Designing a minibinder for a Variovorax ferredoxin

The target is a 2Fe-2S ferredoxin from an unclassified Variovorax.

Target sequence: MPIVHVTLPSGKPTELEVEAGSTFMRAAVDAATDGIIGECGGAAMCGTCHVLVHADWLSRLPGMSQNEDELLDCTAAARQPNSRLGCQLRITADLDGLQLTLPDRQR

Starting binder sequence: GYGMREIAERIVEKILERRPEWTRDDAKEFIAEHAGIILMLVRRRGRASIRTERDLDEAADEVVTELERFMEEFARELEERYRRR

The predicted pose of the binder on its target:
Amino acid sequence: MPIVHVTLPSGKPTELEVEAGSTFMRAAVDAATDGIIGECGGAAMCGTCHVLVHADWLSRLPGMSQNEDELLDCTAAARQPNSRLGCQLRITADLDGLQLTLPDRQR
Amino acid sequence: GYGMREIAERIVEKILERRPEWTRDDAKEFIAEHAGIILMLVRRRGRASIRTERDLDEAADEVVTELERFMEEFARELEERYRRR
């Protein structure tokens, strides 16, 4: 089962087990991870699941859709070059060890 | 033309004109919660039609007008948060 390493808004490191094929946001919500608020009304497309991907992992992620690209301009915390939406990060076995930081605001 | 970042920033300004009691963070929170609807509305108008400062202002104002009911609901949520503190 892939493990994602998450730095919480406090700076505290934590680990999240994610069933392969599931999204990061689904697992984070199920585990009640602080700082992830994925309330897009079932469509899972909103600006409330903003995550920052550590540089070592950026090239390994699937490409960003136009929807994700435009939604990242509507996040509460300012978009950065390493921003992604957690609802778009489907965790496959090759992403075991993925490193993410949660921004200080989702709302 | 204008990118989604500039459009979203103008939408913040239009929200605050209608809700001067909201903070900028309140407006950004509202936008983040409704980003999908906002994107749909901007696309319906057509990004290519947003070329001038006037276009940007009109587009943002139209979006906020369409979201007025959601803003009313969000204002009530904000008041509830303050009362629970």
């Amino acid at each position: 089962m892939p493990i994602v390493h998450v730095t919480l808004p406090s700076g505290k490191p934590t680990e999240l087990e994610v069933e392969a094929g599931s999204t990061f946001m689904r697992a984070a919500v199920d585990a009640a991870t602080d700082g992830i608020i994925g309330e897009c009304g079932g469509a899972a497309m909103c600006g409330t699941c903003h995550v920052l991907v550590h540089a070592d992992w950026l090239s390994r992620l699937p490409g960003m859709s136009q929807n994700e690209d435009e939604l990242l301009d509507c996040t509460a915390a300012a978009r950065q070059p390493n921003s992604r939406l957690g609802c778009q990060l489907r965790i496959t076995a090759d992403l075991d060890g993925l490193q993410l930081t949660l921004p200080d605001r989702q709302r | 033309g204008y990118g989604m970042r500039e459009i979203a920033e103008r939408i913040v300004e239009k929200i605050l004109e209608r809700r001067p009691e909201w903070t900028r963070d309140d407006a950004k929170e509202f936008i983040a919660e409704h980003a999908g609807i906002i994107l749909m509305l901007v696309r319906r108008r057509g990004r290519a039609s947003i070329r001038t400062e006037r276009d940007l202002d009109e587009a943002a104002d139209e979006v906020v007008t369409e979201l007025e009911r959601f803003m009313e609901e969000f204002a009530r949520e904000l008041e509830e948060r303050y009362r629970r503190r």

The structures and binding effects described here may be plausible, but all are computed and none is measured.

Each mutant is compared with its parent, the best design so far, which at first is the starting binder. Binder Arg47, in a loop, forms a salt bridge with target Glu70. Does Arg47 to His make the binder less effective?

Prediction: No, about equally effective. His47 hydrogen-bonds to the same glutamate, which suggests that a polar contact can stand in for the charge pair. The parent keeps Arg47.

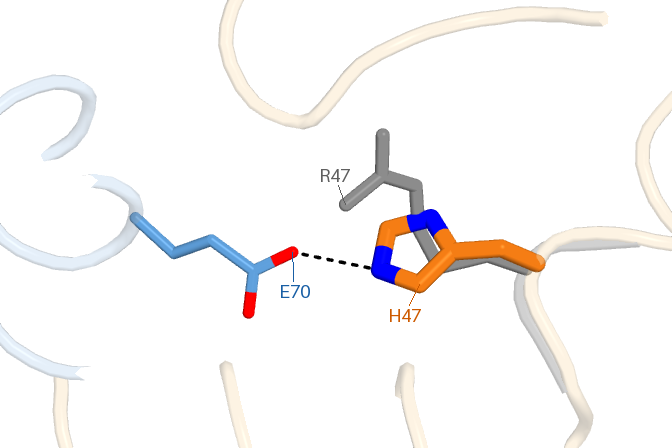
Arg47 to His beside target Glu70, with the old side chain in gray, the new one in orange and target residues in blue. Each close-up shows one of several predicted models, with close polar atoms joined by dashes; the text follows the consensus of the predictions, so the two can differ.

Arg47 to Met changes that same partner of target Glu70, and comes with Glu58 to Arg, at a position in the binder's third helix with no steady target contact. What is your best estimate: does this pair strengthen, weaken or preserve binding?

Prediction: Weakens it greatly, by this estimate. No reliable complex emerges. Methionine is a poor partner for a carboxylate, but the charge reversal at 58 could also be responsible. Neither replacement is kept.

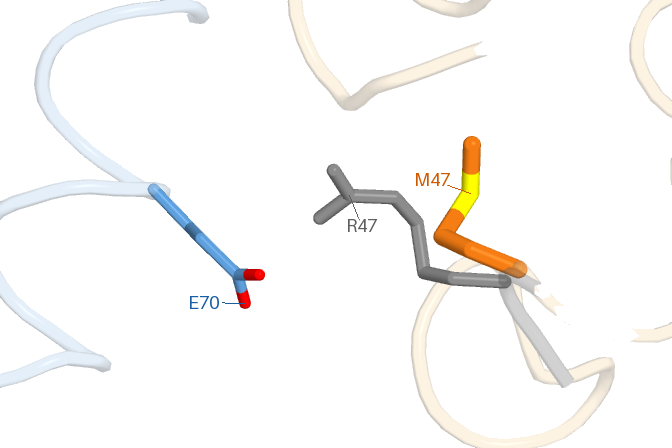
Arg47 to Met near target Glu70, overlaid on the parent's pose.

Binder Glu33, in the second helix, forms a salt bridge with target Arg107, as Arg47 does with target Glu70. How would you characterise the binding outcome of Glu33 to Ile together with Arg47 to Tyr?

Prediction: Greatly improved binding. Ile33 rests against target Glu39 and Arg107, while Tyr47 both lies against target Glu70 and hydrogen-bonds to it. Elsewhere, binder Glu77 pairs with target Arg107 and binder Lys28 meets target Ala76, though binder Ala32 loses its packing against target Gly47. Covering the nonpolar stems of charged side chains while still satisfying their tips may explain the gain, but neither replacement can be credited alone. This mutant becomes the parent.

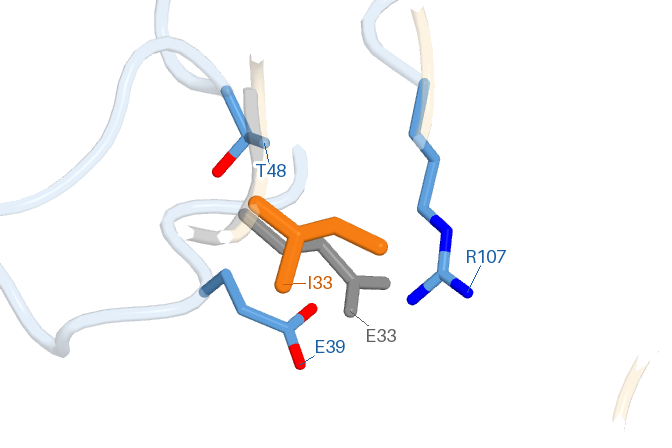
Glu33 to Ile with target Glu39, Thr48 and Arg107.

In the binder's second helix, Ala32 makes backbone hydrogen bonds with target Gly47 and Cys74 and touches target Thr75 and Ala76. Binder Gly36 makes one with the backbone of target Met45. Would a mutant with Ala32 to Leu and Gly36 to Ile outcompete the parent?

Prediction: No, it would plausibly lose by a wide margin. The binder has no dependable placement. Backbone hydrogen bonds need a close approach, which either larger side chain could prevent. The parent stands.

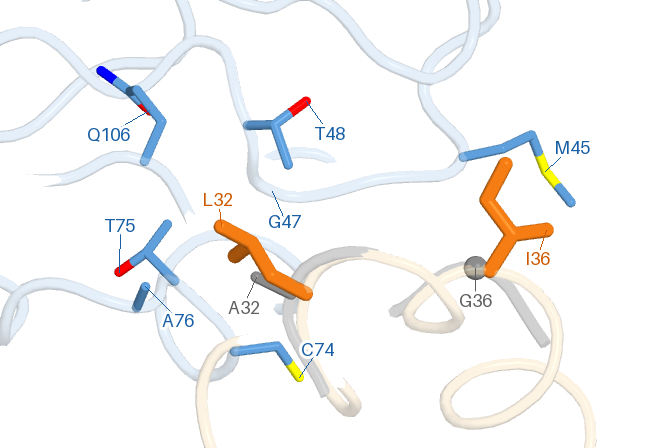
Ala32 to Leu and Gly36 to Ile, overlaid on the parent's pose, near target Met45, Gly47, Cys74, Thr75 and Ala76.

Binder Lys28, also in the second helix, lies against target Ala76. Does Lys28 to Ala render the binder less effective?

Prediction: Yes, far less effective. The mutant settles into no convincing position. One small contact hardly explains so large a change, and the lysine may have another role, perhaps within the binder. Lys28 stays.

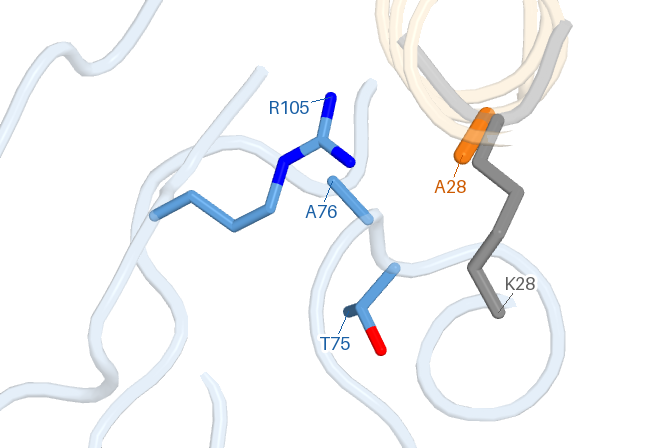
Lys28 to Ala, overlaid on the parent's pose, with target Thr75, Ala76 and Arg105.

Arg5, in the binder's first helix, rests on target Asp73 and sits near the like charge of target Arg79. Would you estimate that Arg5 to Ala strengthens, weakens or preserves binding?

Prediction: Weakens it sharply, by this estimate. The arrangement of the two proteins becomes uncertain. Reaching the acidic Asp73 with a long, positive side chain apparently matters more than relieving any repulsion. Arg5 is retained.

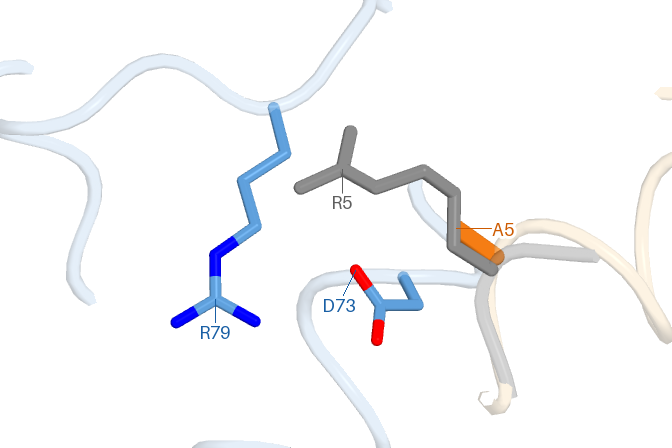
Arg5 to Ala, overlaid on the parent's pose, with target Asp73 and Arg79.

Binder Met4, in the first helix, fits against target Glu70, Asp73 and Cys74, and binder Gly36 bonds to the backbone of target Met45. What is the binding outcome of Met4 to Val with Gly36 to Asp?

Prediction: Severely impaired binding, with no trustworthy model of the complex. Valine lacks methionine's reach, and aspartate adds bulk and charge where the backbones meet. Either could account for the loss, and both are dropped.

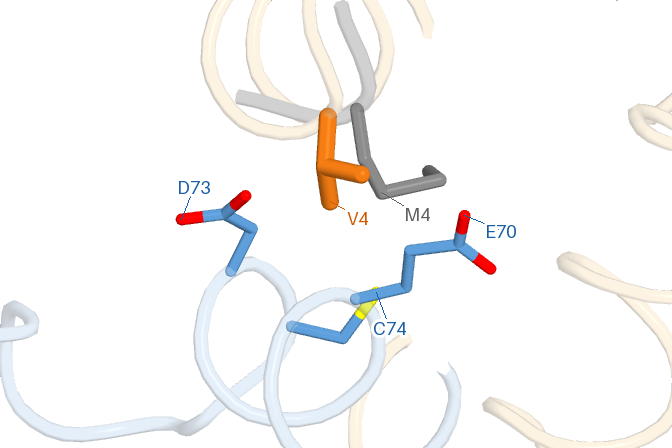
Met4 to Val, overlaid on the parent's pose, with target Glu70, Asp73 and Cys74.

Ile31, in the binder's second helix, makes a nonpolar contact with target Cys74. Would the Ile31 to Gly mutant outcompete the parent?

Prediction: No, it would plausibly fall far behind. Gly31 only grazes Cys74. Binder Glu29 switches its salt bridge from target Arg107 to Arg105, and binder Ala32 regains its packing against target Gly47. Binder Glu77 loses its bridge to target Arg107, and binder Asp25 its backbone hydrogen bond with target Arg105. Glycine probably leaves a gap and loosens the helix, so Ile31 stays.

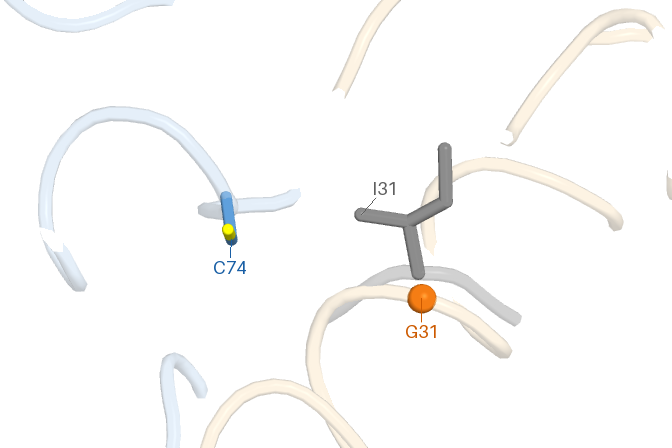
Ile31 to Gly beside target Cys74.

Further along that helix, binder Leu39 nestles against Glu70 and Leu71 in a helix of the target. Does Leu39 to Tyr make the binder less effective?

Prediction: Yes, much less effective. No well-defined complex is found. A rigid aromatic ring may be too large for a space that accommodates leucine. The parent is unchanged.

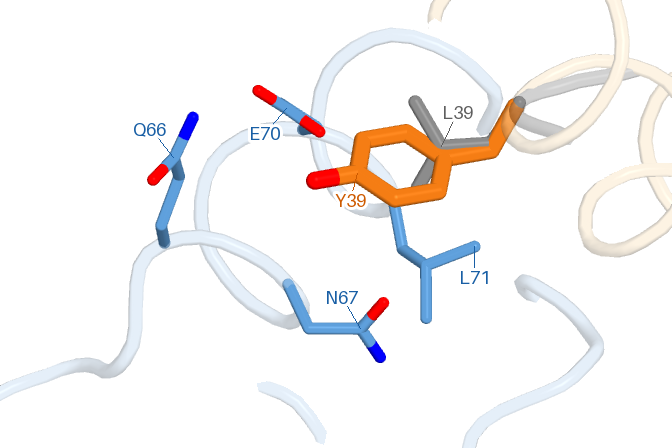
Leu39 to Tyr, overlaid on the parent's pose, with target Asn67, Glu70 and Leu71.

Binder Arg43, in the second helix, hydrogen-bonds to target Asn67 and forms a salt bridge with target Glu70, the residue that binder Tyr47 also touches and bonds to. By your estimate, does Arg43 to Asn with Tyr47 to Lys strengthen, weaken or preserve binding?

Prediction: Weakens it, by this estimate. Asn43 scarcely reaches either partner, while Lys47 makes its own salt bridge to Glu70. Binder Leu39 gains contact with target Asn67, and binder Lys28 leaves target Ala76. The new bridge seems to compensate only partly for what arginine and tyrosine supplied. Neither replacement is carried forward.

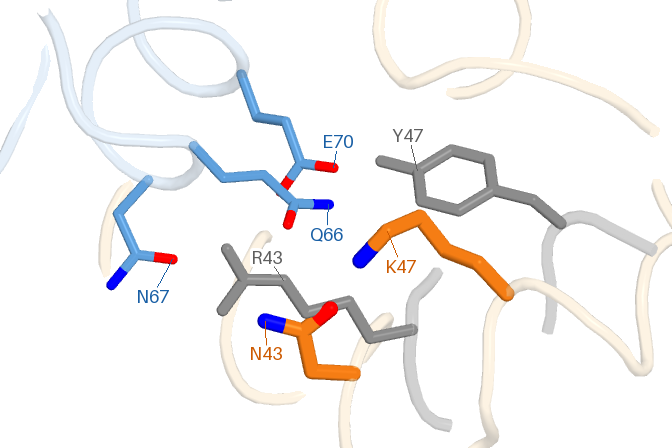
Arg43 to Asn and Tyr47 to Lys with target Gln66, Asn67 and Glu70.

Arg43 to Leu changes only the binder residue that links target Asn67 and Glu70. How would you characterise its effect on binding?

Prediction: Greatly impaired binding. The mutant cannot be placed on the target with any assurance. Leucine offers neither a charge nor a side-chain hydrogen bond, so it probably leaves this polar patch unsatisfied. The parent keeps Arg43.

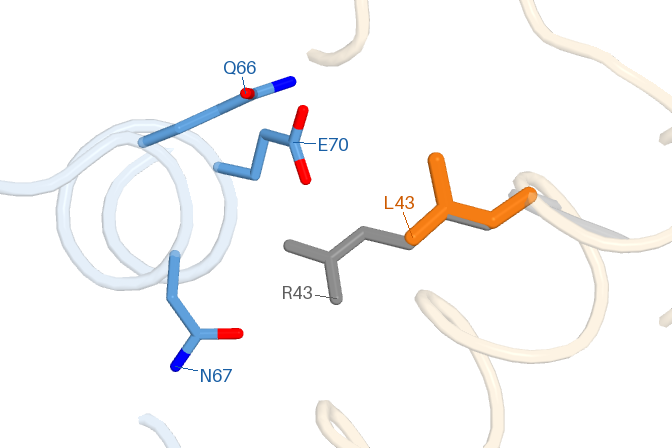
Arg43 to Leu, overlaid on the parent's pose, with target Gln66, Asn67 and Glu70.

Arg43 to His puts a polar ring in place of that same link to target Asn67 and Glu70. Would this mutant outcompete the parent?

Prediction: No, it would plausibly lose heavily. The binder adopts a different pose, in which His43 has no lasting contact with the target. Histidine is shorter and usually neutral, so the position appears to need reach and positive charge as well as polarity. Arg43 remains.

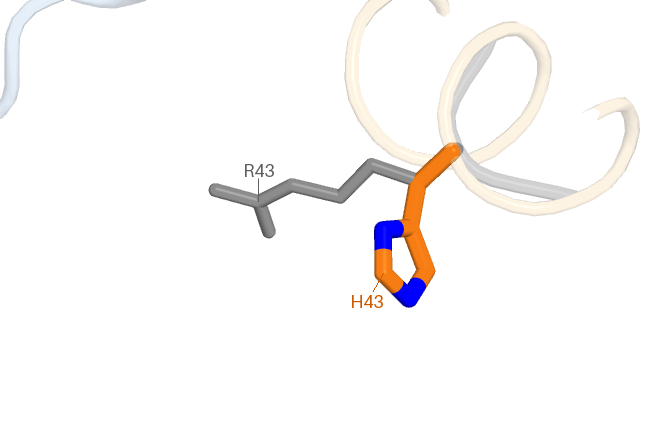
Arg43 to His, with the parent laid onto the mutant's pose and no target residue close enough to be drawn.

Binder Asp25, in the second helix, meets target Arg105 through a salt bridge, close packing and a backbone hydrogen bond. Binder Leu39 lies against target Glu70 and Leu71. Does Asp25 to Arg with Leu39 to Phe render the binder less effective?

Prediction: Yes, far less effective, and no credible bound structure results. Arg25 would face a like charge, while Phe39 may crowd the site as tyrosine seemed to. Their effects cannot be separated, and both are set aside.

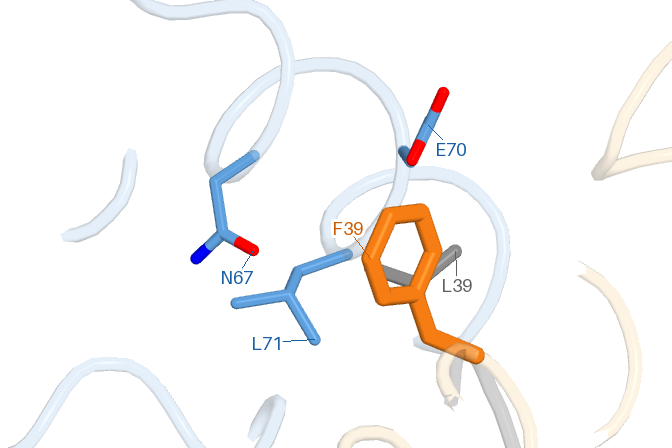
Leu39 to Phe, overlaid on the parent's pose, with target Asn67, Glu70 and Leu71.

Val12 sits in the binder's first helix and makes no steady contact with the target. What is your best estimate: does Val12 to Ala strengthen, weaken or preserve binding?

Prediction: Strengthens it, by this estimate. Ala12 also stays clear of the target, and binder Lys28 loses its contact with target Ala76, so the contacts do not explain the gain. Alanine favors helices more than valine does and may help the binder hold its shape. This mutant becomes the parent, carrying Ala12 along with Ile33 and Tyr47.

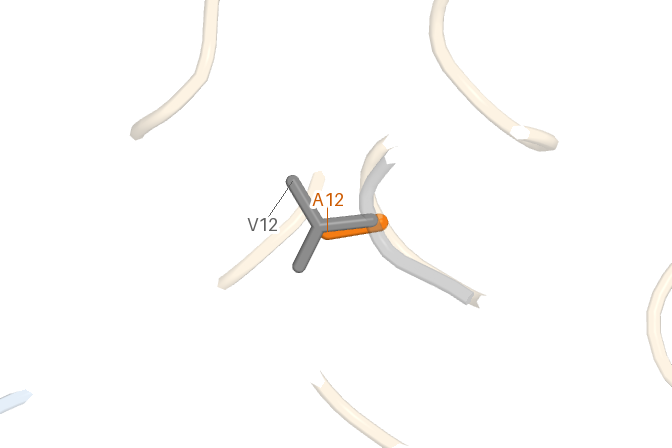
Val12 to Ala, with no target residue close enough to be drawn.

In this parent, binder Arg5 still rests on target Asp73. What is the binding outcome of Arg5 to Lys?

Prediction: Impaired binding. Lys5 keeps both the charge and the contact with Asp73, so the contacts offer no clear reason. Arginine's greater length and broad, flat tip may suit this surface better. Arg5 stays.

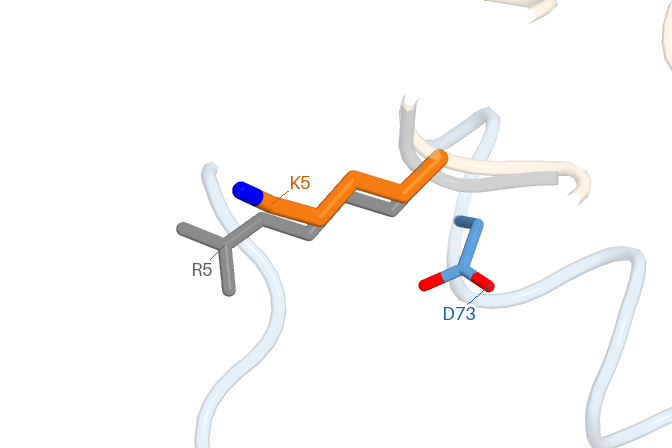
Arg5 to Lys beside target Asp73.

Binder Ala35, in the second helix, tucks against target Cys46 and Cys74, while binder Arg43 bonds to target Asn67 and Glu70. Would a mutant with Ala35 to Trp and Arg43 to His outcompete the parent?

Prediction: No, it would plausibly lose by a long way. Its position on the target is unresolved. Tryptophan is probably too big for the space, but His43 alone was already very unfavorable in the previous parent, so the cost of Trp35 is unknown. Neither is kept.

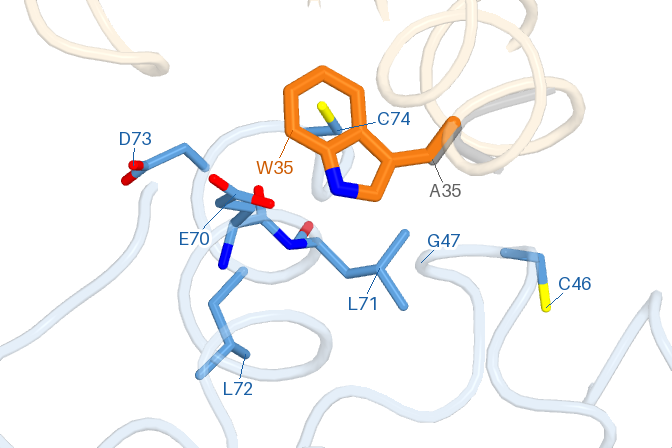
Ala35 to Trp, overlaid on the parent's pose, with target Cys46, Gly47, Leu71 and Cys74.

Binder Asp25 holds target Arg105 by a salt bridge, packing and a backbone hydrogen bond. Does Asp25 to Tyr make the binder less effective?

Prediction: No, about equally effective. Tyr25 gives up the salt bridge but keeps the packing and the backbone bond, which suggests that a negative charge is optional here. The parent retains Asp25.

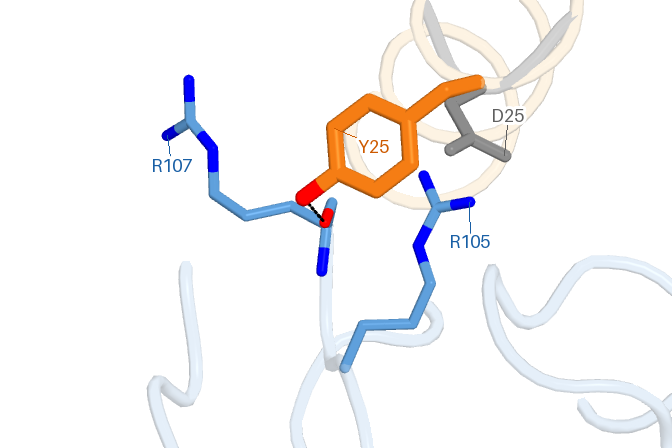
Asp25 to Tyr with target Arg105 and Arg107.

The best design overall carries Val12 to Ala, Glu33 to Ile and Arg47 to Tyr. It is predicted to bind far better than the starting binder, and its interface is modelled with confidence.

Final binder sequence: GYGMREIAERIAEKILERRPEWTRDDAKEFIAIHAGIILMLVRRRGYASIRTERDLDEAADEVVTELERFMEEFARELEERYRRR

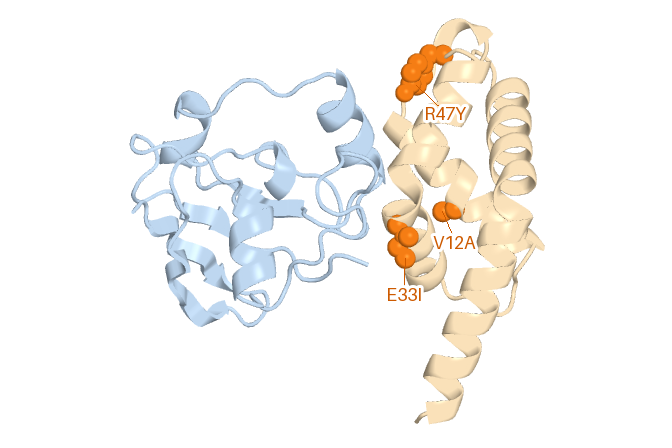
The whole final complex, with the target in pale blue, the binder in pale orange and the side chains that differ from the start as orange spheres.

The predictions favor a binder whose second helix lies close to the target's Met45 to Gly47 loop and Cys74. Small residues at binder positions 32, 35 and 36 appear to permit this approach and its backbone hydrogen bonds, although larger ones were tried only in paired replacements. Around them, the favored side chains are nonpolar and moderate in size: binder Met4 and Ile31 against target Cys74, and binder Leu39 against target Leu71. Glycine at 31 and aromatic rings at 39 look best avoided.

Along the target's acidic helix, the predictions favor arginine at binder position 43 for target Asn67 and Glu70, and at position 5 for target Asp73. Shorter side chains fare worse at both, even lysine at 5. Binder position 47 seems to want a hydrogen-bond donor for target Glu70, and tyrosine there is favored in combination with Ile33 against target Glu39 and Arg107. Binder Glu29 and Glu77 supply negative charge for target Arg107, while position 25 accepts either aspartate or tyrosine beside target Arg105. Finally, the predictions favor keeping binder Lys28 and placing alanine at 12, for reasons their target contacts do not reveal.